# Designing a nanobody against translation machinery-associated protein 16

Our target is translation machinery-associated protein 16 from Malassezia, possibly just one domain of it.

Target sequence: MTFVLLLPDEKTHLPDLYAFHDFVTTFYLGRHDEELATLRQEQRPGRPKSKRLMELEDLQASEQQEYREGMDVPDLCNETNVALLRAWKGDPQAIPLFRFVRISSSDRDLCRVVQAGTHKQLQNA

Starting nanobody, numbered sequentially along the chain: DVQLVESGGGLVQPGGSLRLSCAYSGSTGEIYWIDWYRQAPGKERELVAGIYRSLSRGADSTNYADSVKGRFTISRDSAKNTVYLQMNSLKPEDTAVYYCNAWDYKSPRLYSYWGQGTQVTVSS

Predicted complex (target, then binder):
Amino acid sequence: MTFVLLLPDEKTHLPDLYAFHDFVTTFYLGRHDEELATLRQEQRPGRPKSKRLMELEDLQASEQQEYREGMDVPDLCNETNVALLRAWKGDPQAIPLFRFVRISSSDRDLCRVVQAGTHKQLQNA
Amino acid sequence: DVQLVESGGGLVQPGGSLRLSCAYSGSTGEIYWIDWYRQAPGKERELVAGIYRSLSRGADSTNYADSVKGRFTISRDSAKNTVYLQMNSLKPEDTAVYYCNAWDYKSPRLYSYWGQGTQVTVSS
Repeated sequence: MTFVLLLPDEKTHLPDLYAFHDFVTTFYLGRHDEELATLRQEQRPGRPKSKRLMELEDLQASEQQEYREGMDVPDLCNETNVALLRAWKGDPQAIPLFRFVRISSSDRDLCRVVQAGTHKQLQNA
Repeated sequence: DVQLVESGGGLVQPGGSLRLSCAYSGSTGEIYWIDWYRQAPGKERELVAGIYRSLSRGADSTNYADSVKGRFTISRDSAKNTVYLQMNSLKPEDTAVYYCNAWDYKSPRLYSYWGQGTQVTVSS
């Protein structure tokens, strides 16, 4: 859900699957990079890592593993889906209306539809 | 903040060529995506071409509007912080103000910046 908020309003969708992978890795998986850099800079040599640093490193490893195995994400390559997601007010009951795909870092050419979306504007896709 | 300056526009005859430049500054290597847009009088602004740094391919990736495929080429010279749009086989329909648009990534957000535009006129 946060993915679509990261697209500048001028972009109606991402142009291809490789752009989608680069978007996910840079903006979703990398969302803690500044905090990680700060925490690593504050760490003194020879001392144990802070709890927050360990938690973020563990989270990062877990999300990278999920991405290797298959991550379900909103389809940001579909213009209609992006427009619907931007109009969404956050109601979880609306989630079945949207289109989701599974992508994986281990096979960047694979993009499997895992939820086609029941919204009437998506029914012709 | 990112600053964008377009140049290279002008008057050219049909069938001619121009090379537009978009020089960007104010960001240290975090420019993710650069697009060229154009707007003709009385028309909506439209995407012409885009280029972004693809980490998965280890190279820049490009995309084009159907109306310019095969005639226009977008490229980047990172050493000069400049993106180019080579426009060949120009037609009167290509007449427009051309704008560059850059996405600067400052985690966790993308910021969008625009240049002031450069006029391209294709006329016999």

The structures and effects we discuss all come from computation rather than measurement, so real binding may differ.

## Around the target's Glu10 and Lys11

We begin in the binder's CDR3 with P108I, which is predicted to be an affinity-reducing change. The original proline only grazes the target's Leu6 and Arg31, and with isoleucine in its place, the complex cannot be modelled reliably. Such light contacts do little to explain the result. Proline restricts the backbone, so its job may be to hold the loop in shape. The starting sequence remains the current lead.

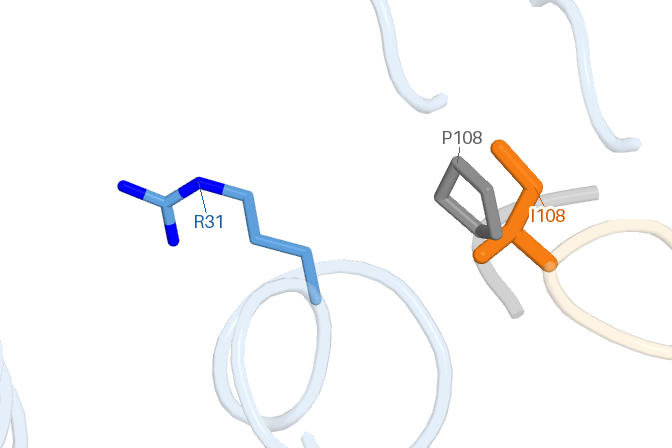
P108I near the target's Arg31, with the old side chain in gray, the new one in orange and target residues in blue. Throughout, dashed lines are the polar contacts of just the one model drawn; the description keeps to bonds found in a majority of the models.

Should S112M be adopted, also in CDR3, we expect the target to be held more weakly. The binder's Ser112 makes a hydrogen bond to the target's Glu10, while the methionine design yields no trustworthy pose. A small hydroxyl is a natural partner for a carboxylate, and a long, nonpolar methionine probably cannot stand in for it. We keep the serine.

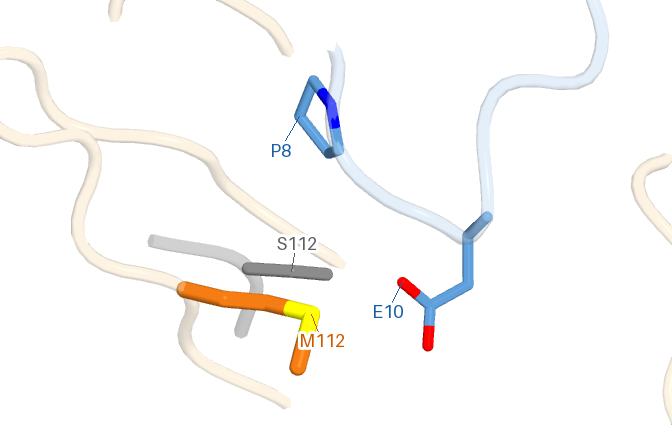
S112M beside the target's Pro8 and Glu10.

Now to CDR1. Should D35W be made, recognition of the target is predicted to deteriorate. The binder's Asp35 forms a salt bridge with the target's Lys11. We have no dependable structure for the tryptophan design, but the chemistry suggests two problems: the lysine loses its countercharge, and a large ring has to fit where a short acid sits. Asp35 stays.

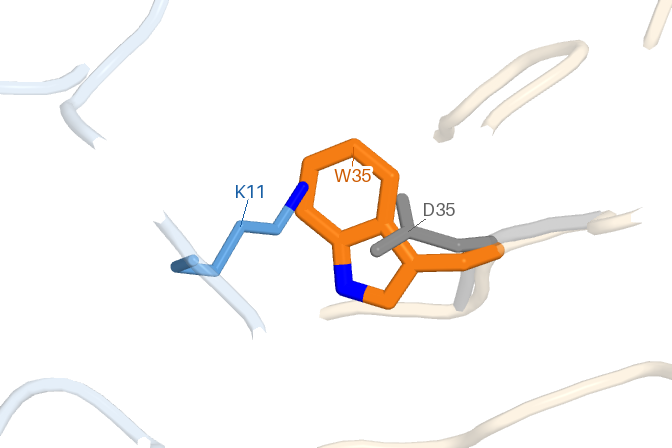
D35W laid onto the earlier design's pose, with the target's Lys11.

As a result of Y52H, in CDR2, predicted affinity is neither gained nor lost to any clear degree. The binder's Tyr52 rests against the target's Ala19 and hydrogen-bonds to its backbone. Histidine is also a ring capable of hydrogen bonding, which might make it a passable substitute. Its pose is too uncertain for us to check that idea, and the current lead keeps tyrosine.

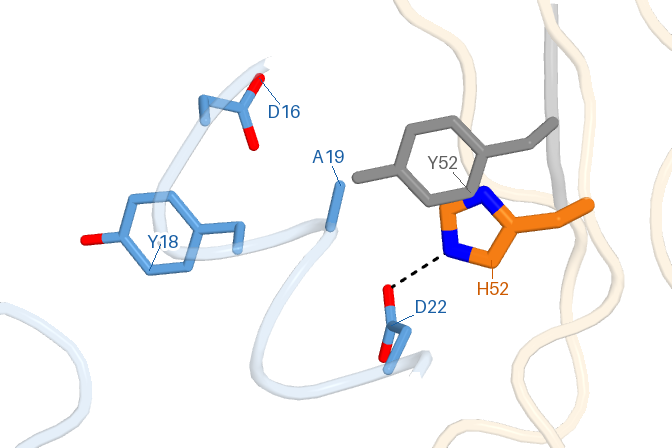
Y52H among the target's Asp16, Tyr18, Ala19 and Asp22.

Back in CDR3, the W103I design may well bind the target more tightly than the current lead, according to the prediction. Tryptophan here lies against the target's Leu7, Pro8 and Lys11, whereas isoleucine retains only the contact with Pro8. Meanwhile, the binder's Tyr52 picks up a hydrogen bond to the target's Asp16.

Notice that the smaller residue touches less of the target, yet the design fares better. One reading is that a compact hydrophobic group still covers the proline ring while letting the rest of the binder settle more comfortably. We carry W103I forward.

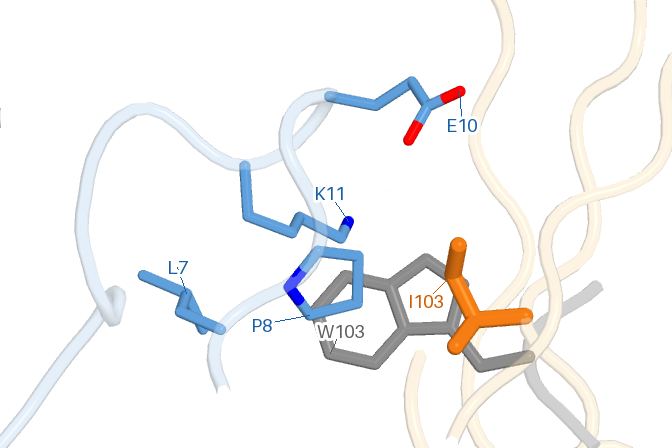
W103I with the target's Leu7, Pro8, Glu10 and Lys11.

## Facing the target from Pro8 to Asp22

For S54D, in CDR2, the computed result is much weaker binding. The binder's Ser54 hydrogen-bonds to the target's Asp22, and the aspartate design cannot be placed on the target with any certainty. The swap replaces a hydrogen-bond donor with a negative charge next to another negative charge, so repulsion is a likely contributor. We leave it behind.

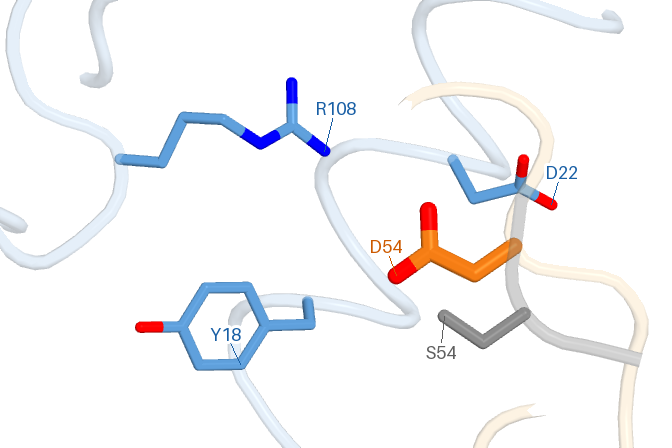
S54D near the target's Tyr18, Asp22 and Arg108.

In CDR1, W33Q is predicted to be a strongly affinity-reducing change. In the current lead, the binder's Trp33 sits against the target's Lys11, Leu14 and Pro15. Think of that as a largely greasy surface, because the stem of a lysine is hydrocarbon too. Glutamine gives no reliable complex, and we can infer that a flexible, polar side chain covers this patch poorly. The swap is dropped.

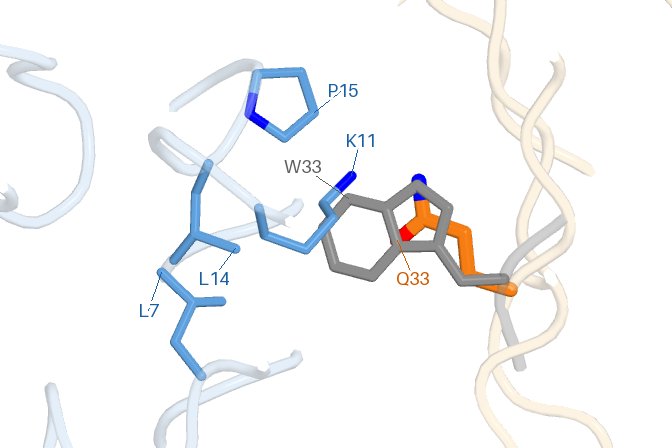
W33Q with the target's Leu7, Lys11, Leu14 and Pro15.

Should W33R be adopted at the same position, the target is expected to be held far more weakly. Again the pose is unresolved. Arginine has length and a flat end group, but it lacks the broad nonpolar face that tryptophan presents to the target's Leu14 and Pro15. It would also bring positive charge close to the target's Lys11. Both failures are consistent with a preference for a hydrophobic ring, and the current lead is unchanged.

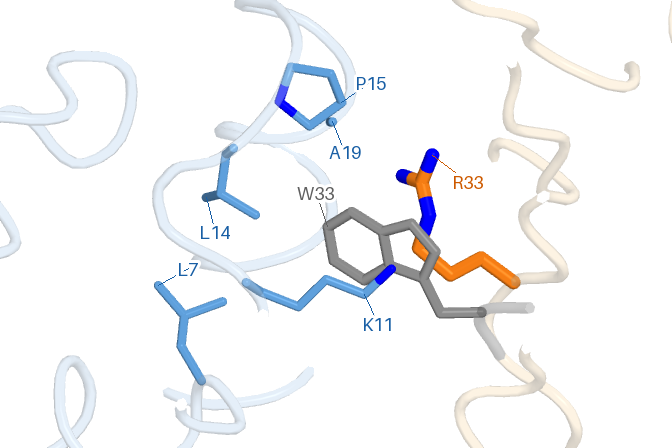
W33R with the target's Leu7, Lys11, Leu14, Pro15 and Ala19.

We return to CDR3. Should I103G be made, predicted recognition of the target deteriorates. The binder's Ile103 leans on the target's Pro8, and glycine, for which no convincing pose emerges, has no side chain to offer. It may also loosen the loop. Across tryptophan, isoleucine and glycine, the apparent preference is for a hydrophobic group of intermediate size, so we keep isoleucine.

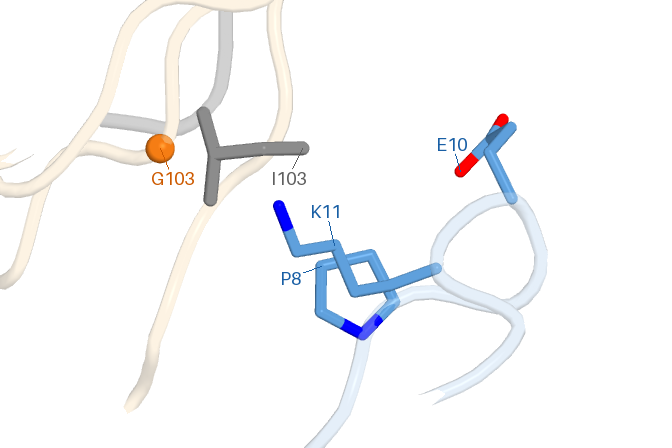
I103G beside the target's Pro8, Glu10 and Lys11.

We now see D35W again, this time with Ile103 in the binder, and as a result a great deal of predicted affinity is lost. As before, aspartate pairs with the target's Lys11, and the tryptophan design has no dependable pose. The same swap is unfavorable in two backgrounds, which strengthens the case for a small acid here, although we cannot separate lost charge from added bulk. Asp35 is retained.

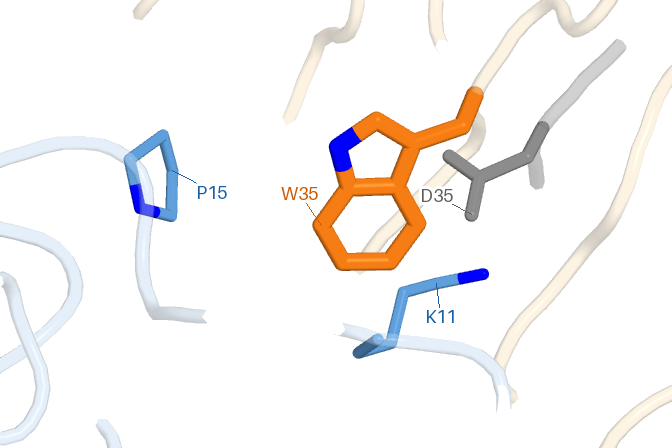
D35W near the target's Lys11 and Pro15.

Taken alone, S54V in CDR2 may well give a design that binds less tightly than the current lead, the calculation suggests. Valine cannot make the hydrogen bond that the binder's serine offers the target's Asp22, and its modelled placement is unreliable. Both valine and aspartate are larger than serine and lack its hydroxyl, so either crowding or lost polar contact could be responsible. The milder penalty for valine fits its lack of charge. Serine stays.

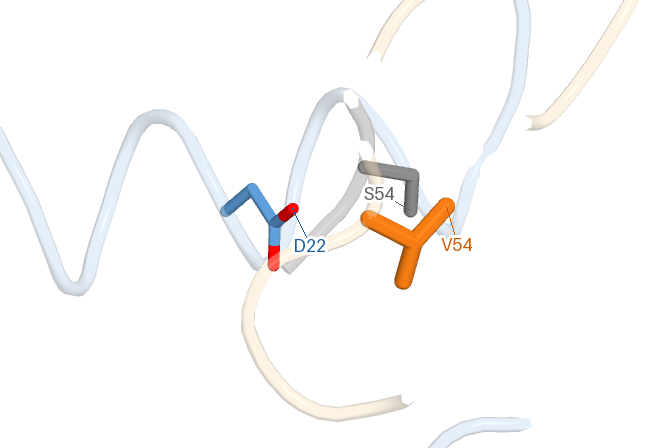
S54V next to the target's Asp22.

For S56F, a little further along CDR2, computed binding is essentially unaltered. The binder's Ser56 hydrogen-bonds to the target's Asp22 through both its backbone and its side chain. Phenylalanine keeps the backbone bond, gives up the other, and lays its ring against the target's Tyr18 and Arg108. This looks like an even trade of polar contact for packing, and the current lead stays as it is.

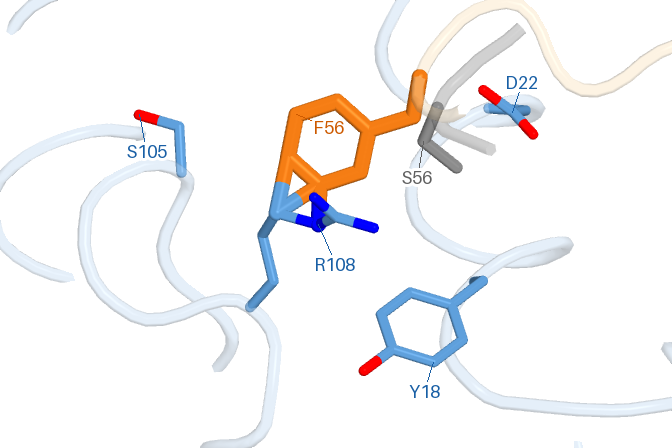
S56F among the target's Tyr18, Asp22, Ser105 and Arg108.

Back in CDR1, W33F is predicted to be a strongly affinity-enhancing change. Phenylalanine preserves tryptophan's contacts with the target's Lys11, Leu14 and Pro15, and it reaches Ala19 as well. Other binder residues gain packing too: Tyr52 against the target's Asp16, Leu55 against Asp22, and Ile103 against Lys11. At the same time, the binder's Ser54 and Ser56 lose side-chain hydrogen bonds to the target's Asp22.

Compare this with glutamine and arginine. Phenylalanine keeps a flat hydrophobic face, and its smaller ring may let the surfaces fit together more closely. Evidently, those serine bonds are dispensable in this arrangement. This design becomes the current lead.

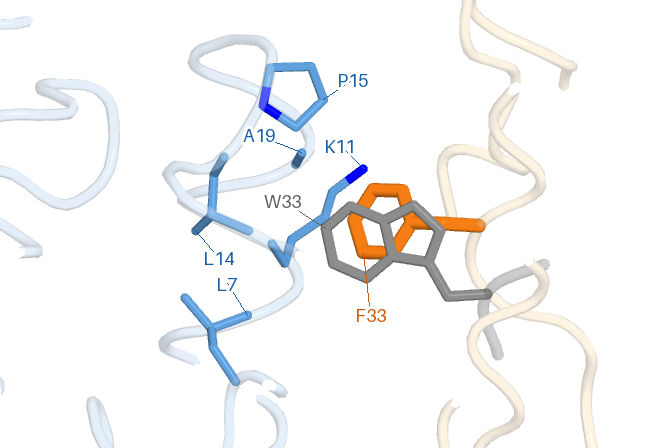
W33F with the target's Leu7, Lys11, Leu14, Pro15 and Ala19.

## Along the target's helix, from Asp22 to Phe27

Should L110M be adopted in CDR3, we expect the target to be held more tightly. The binder's Leu110 contacts the target's Pro8 and Phe27, and methionine extends that reach to Leu7 and Phe23. Its longer, unbranched side chain plausibly threads further into this hydrophobic cluster.

The neighbors adjust as well. The binder's Tyr105 now lies against the target's Asp22 and Phe23, and the binder's Asn101 gains a hydrogen bond to the target's Glu10. In exchange, the binder's Ser107 and Trp114 give up hydrogen bonds to the target's Glu34 and Glu10, respectively. We carry L110M forward.

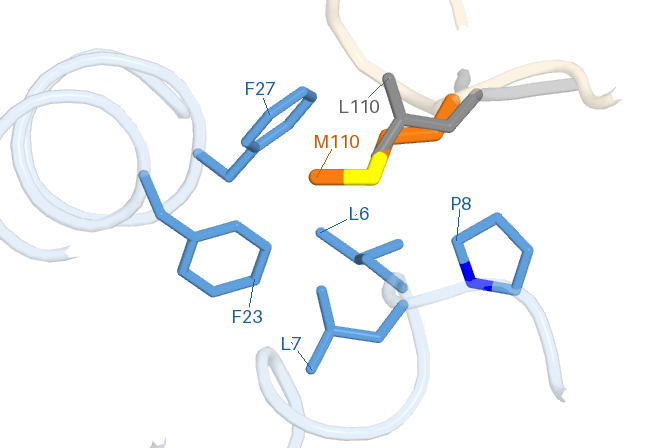
L110M among the target's Leu6, Leu7, Pro8, Phe23 and Phe27.

Should R53L be made in CDR2, recognition of the target is predicted to deteriorate sharply. Arginine and leucine both merely brush the target's Asp22, so direct contact does not explain the drop. Further away, the binder's Asn101 loses its hydrogen bond to the target's Glu10, and the binder's Tyr105 loses its packing against Asp22 and Phe23, although the binder's Trp114 recovers its bond to Glu10. Arginine may support the loop arrangement or attract this acidic surface from a distance. We keep it.

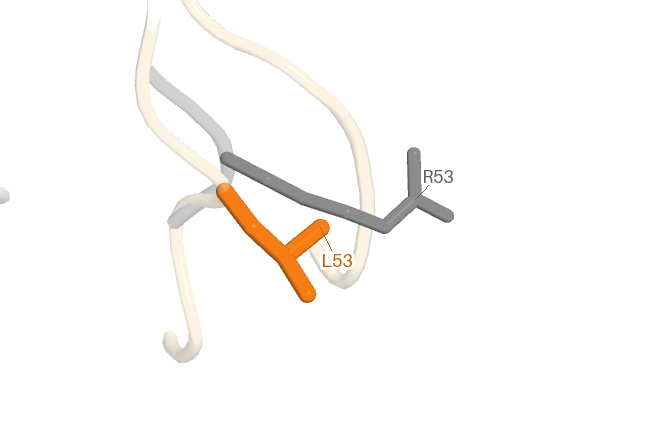
R53L, with no target residue close enough to be drawn.

As a result of L55F, also in CDR2, predicted affinity is neither appreciably gained nor lost. Both leucine and phenylalanine sit against the target's Asp22 and hydrogen-bond to it through the backbone. The binder's Ser54 regains its bond to that aspartate, while the binder's Ser56 loses contact with the target's Arg108. A backbone bond is available to either residue, which may be why the larger ring matters so little. Leucine stays.

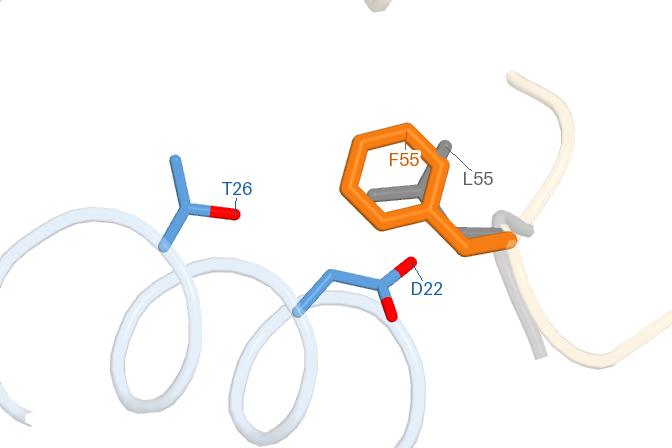
L55F beside the target's Asp22 and Thr26.

## The whole interface

The best design overall combines W103I, W33F and L110M. It has a confidently modelled interface and is predicted to bind far better than the starting nanobody.

Final sequence: DVQLVESGGGLVQPGGSLRLSCAYSGSTGEIYFIDWYRQAPGKERELVAGIYRSLSRGADSTNYADSVKGRFTISRDSAKNTVYLQMNSLKPEDTAVYYCNAIDYKSPRMYSYWGQGTQVTVSS

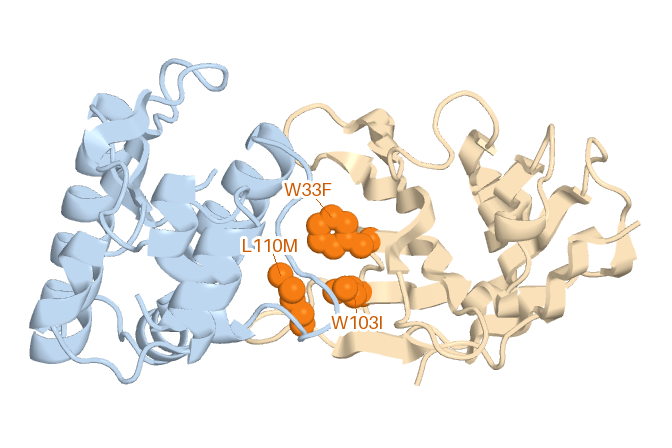
The final complex, with the target in pale blue, the binder in pale orange and the side chains that differ from the start as orange spheres.

So what does this target want? The predictions favor well-fitted hydrophobic side chains at three binder positions. Position 33 suits a compact aromatic ring over the target's Lys11, Leu14, Pro15 and Ala19. Position 103 suits a medium-sized aliphatic group against Pro8 and Lys11, and position 110 a flexible methionine among Leu7, Pro8, Phe23 and Phe27.

Around them, the predictions favor keeping polar partners for the target's charges: the binder's Asp35 for Lys11, and its Ser112 for Glu10. The binder's Tyr52, Asn101 and Tyr105 also contribute modelled contacts, though only Tyr52 is varied here. Binder positions 55 and 56 tolerate phenylalanine without clear benefit.

The swaps to avoid, by these predictions, put polar or charged side chains at binder position 33, bulk in place of Asp35 or Ser112, glycine at 103, or an acid or valine at 54. They also favor preserving the binder's Arg53 and Pro108, which appear to matter despite making so little contact with the target.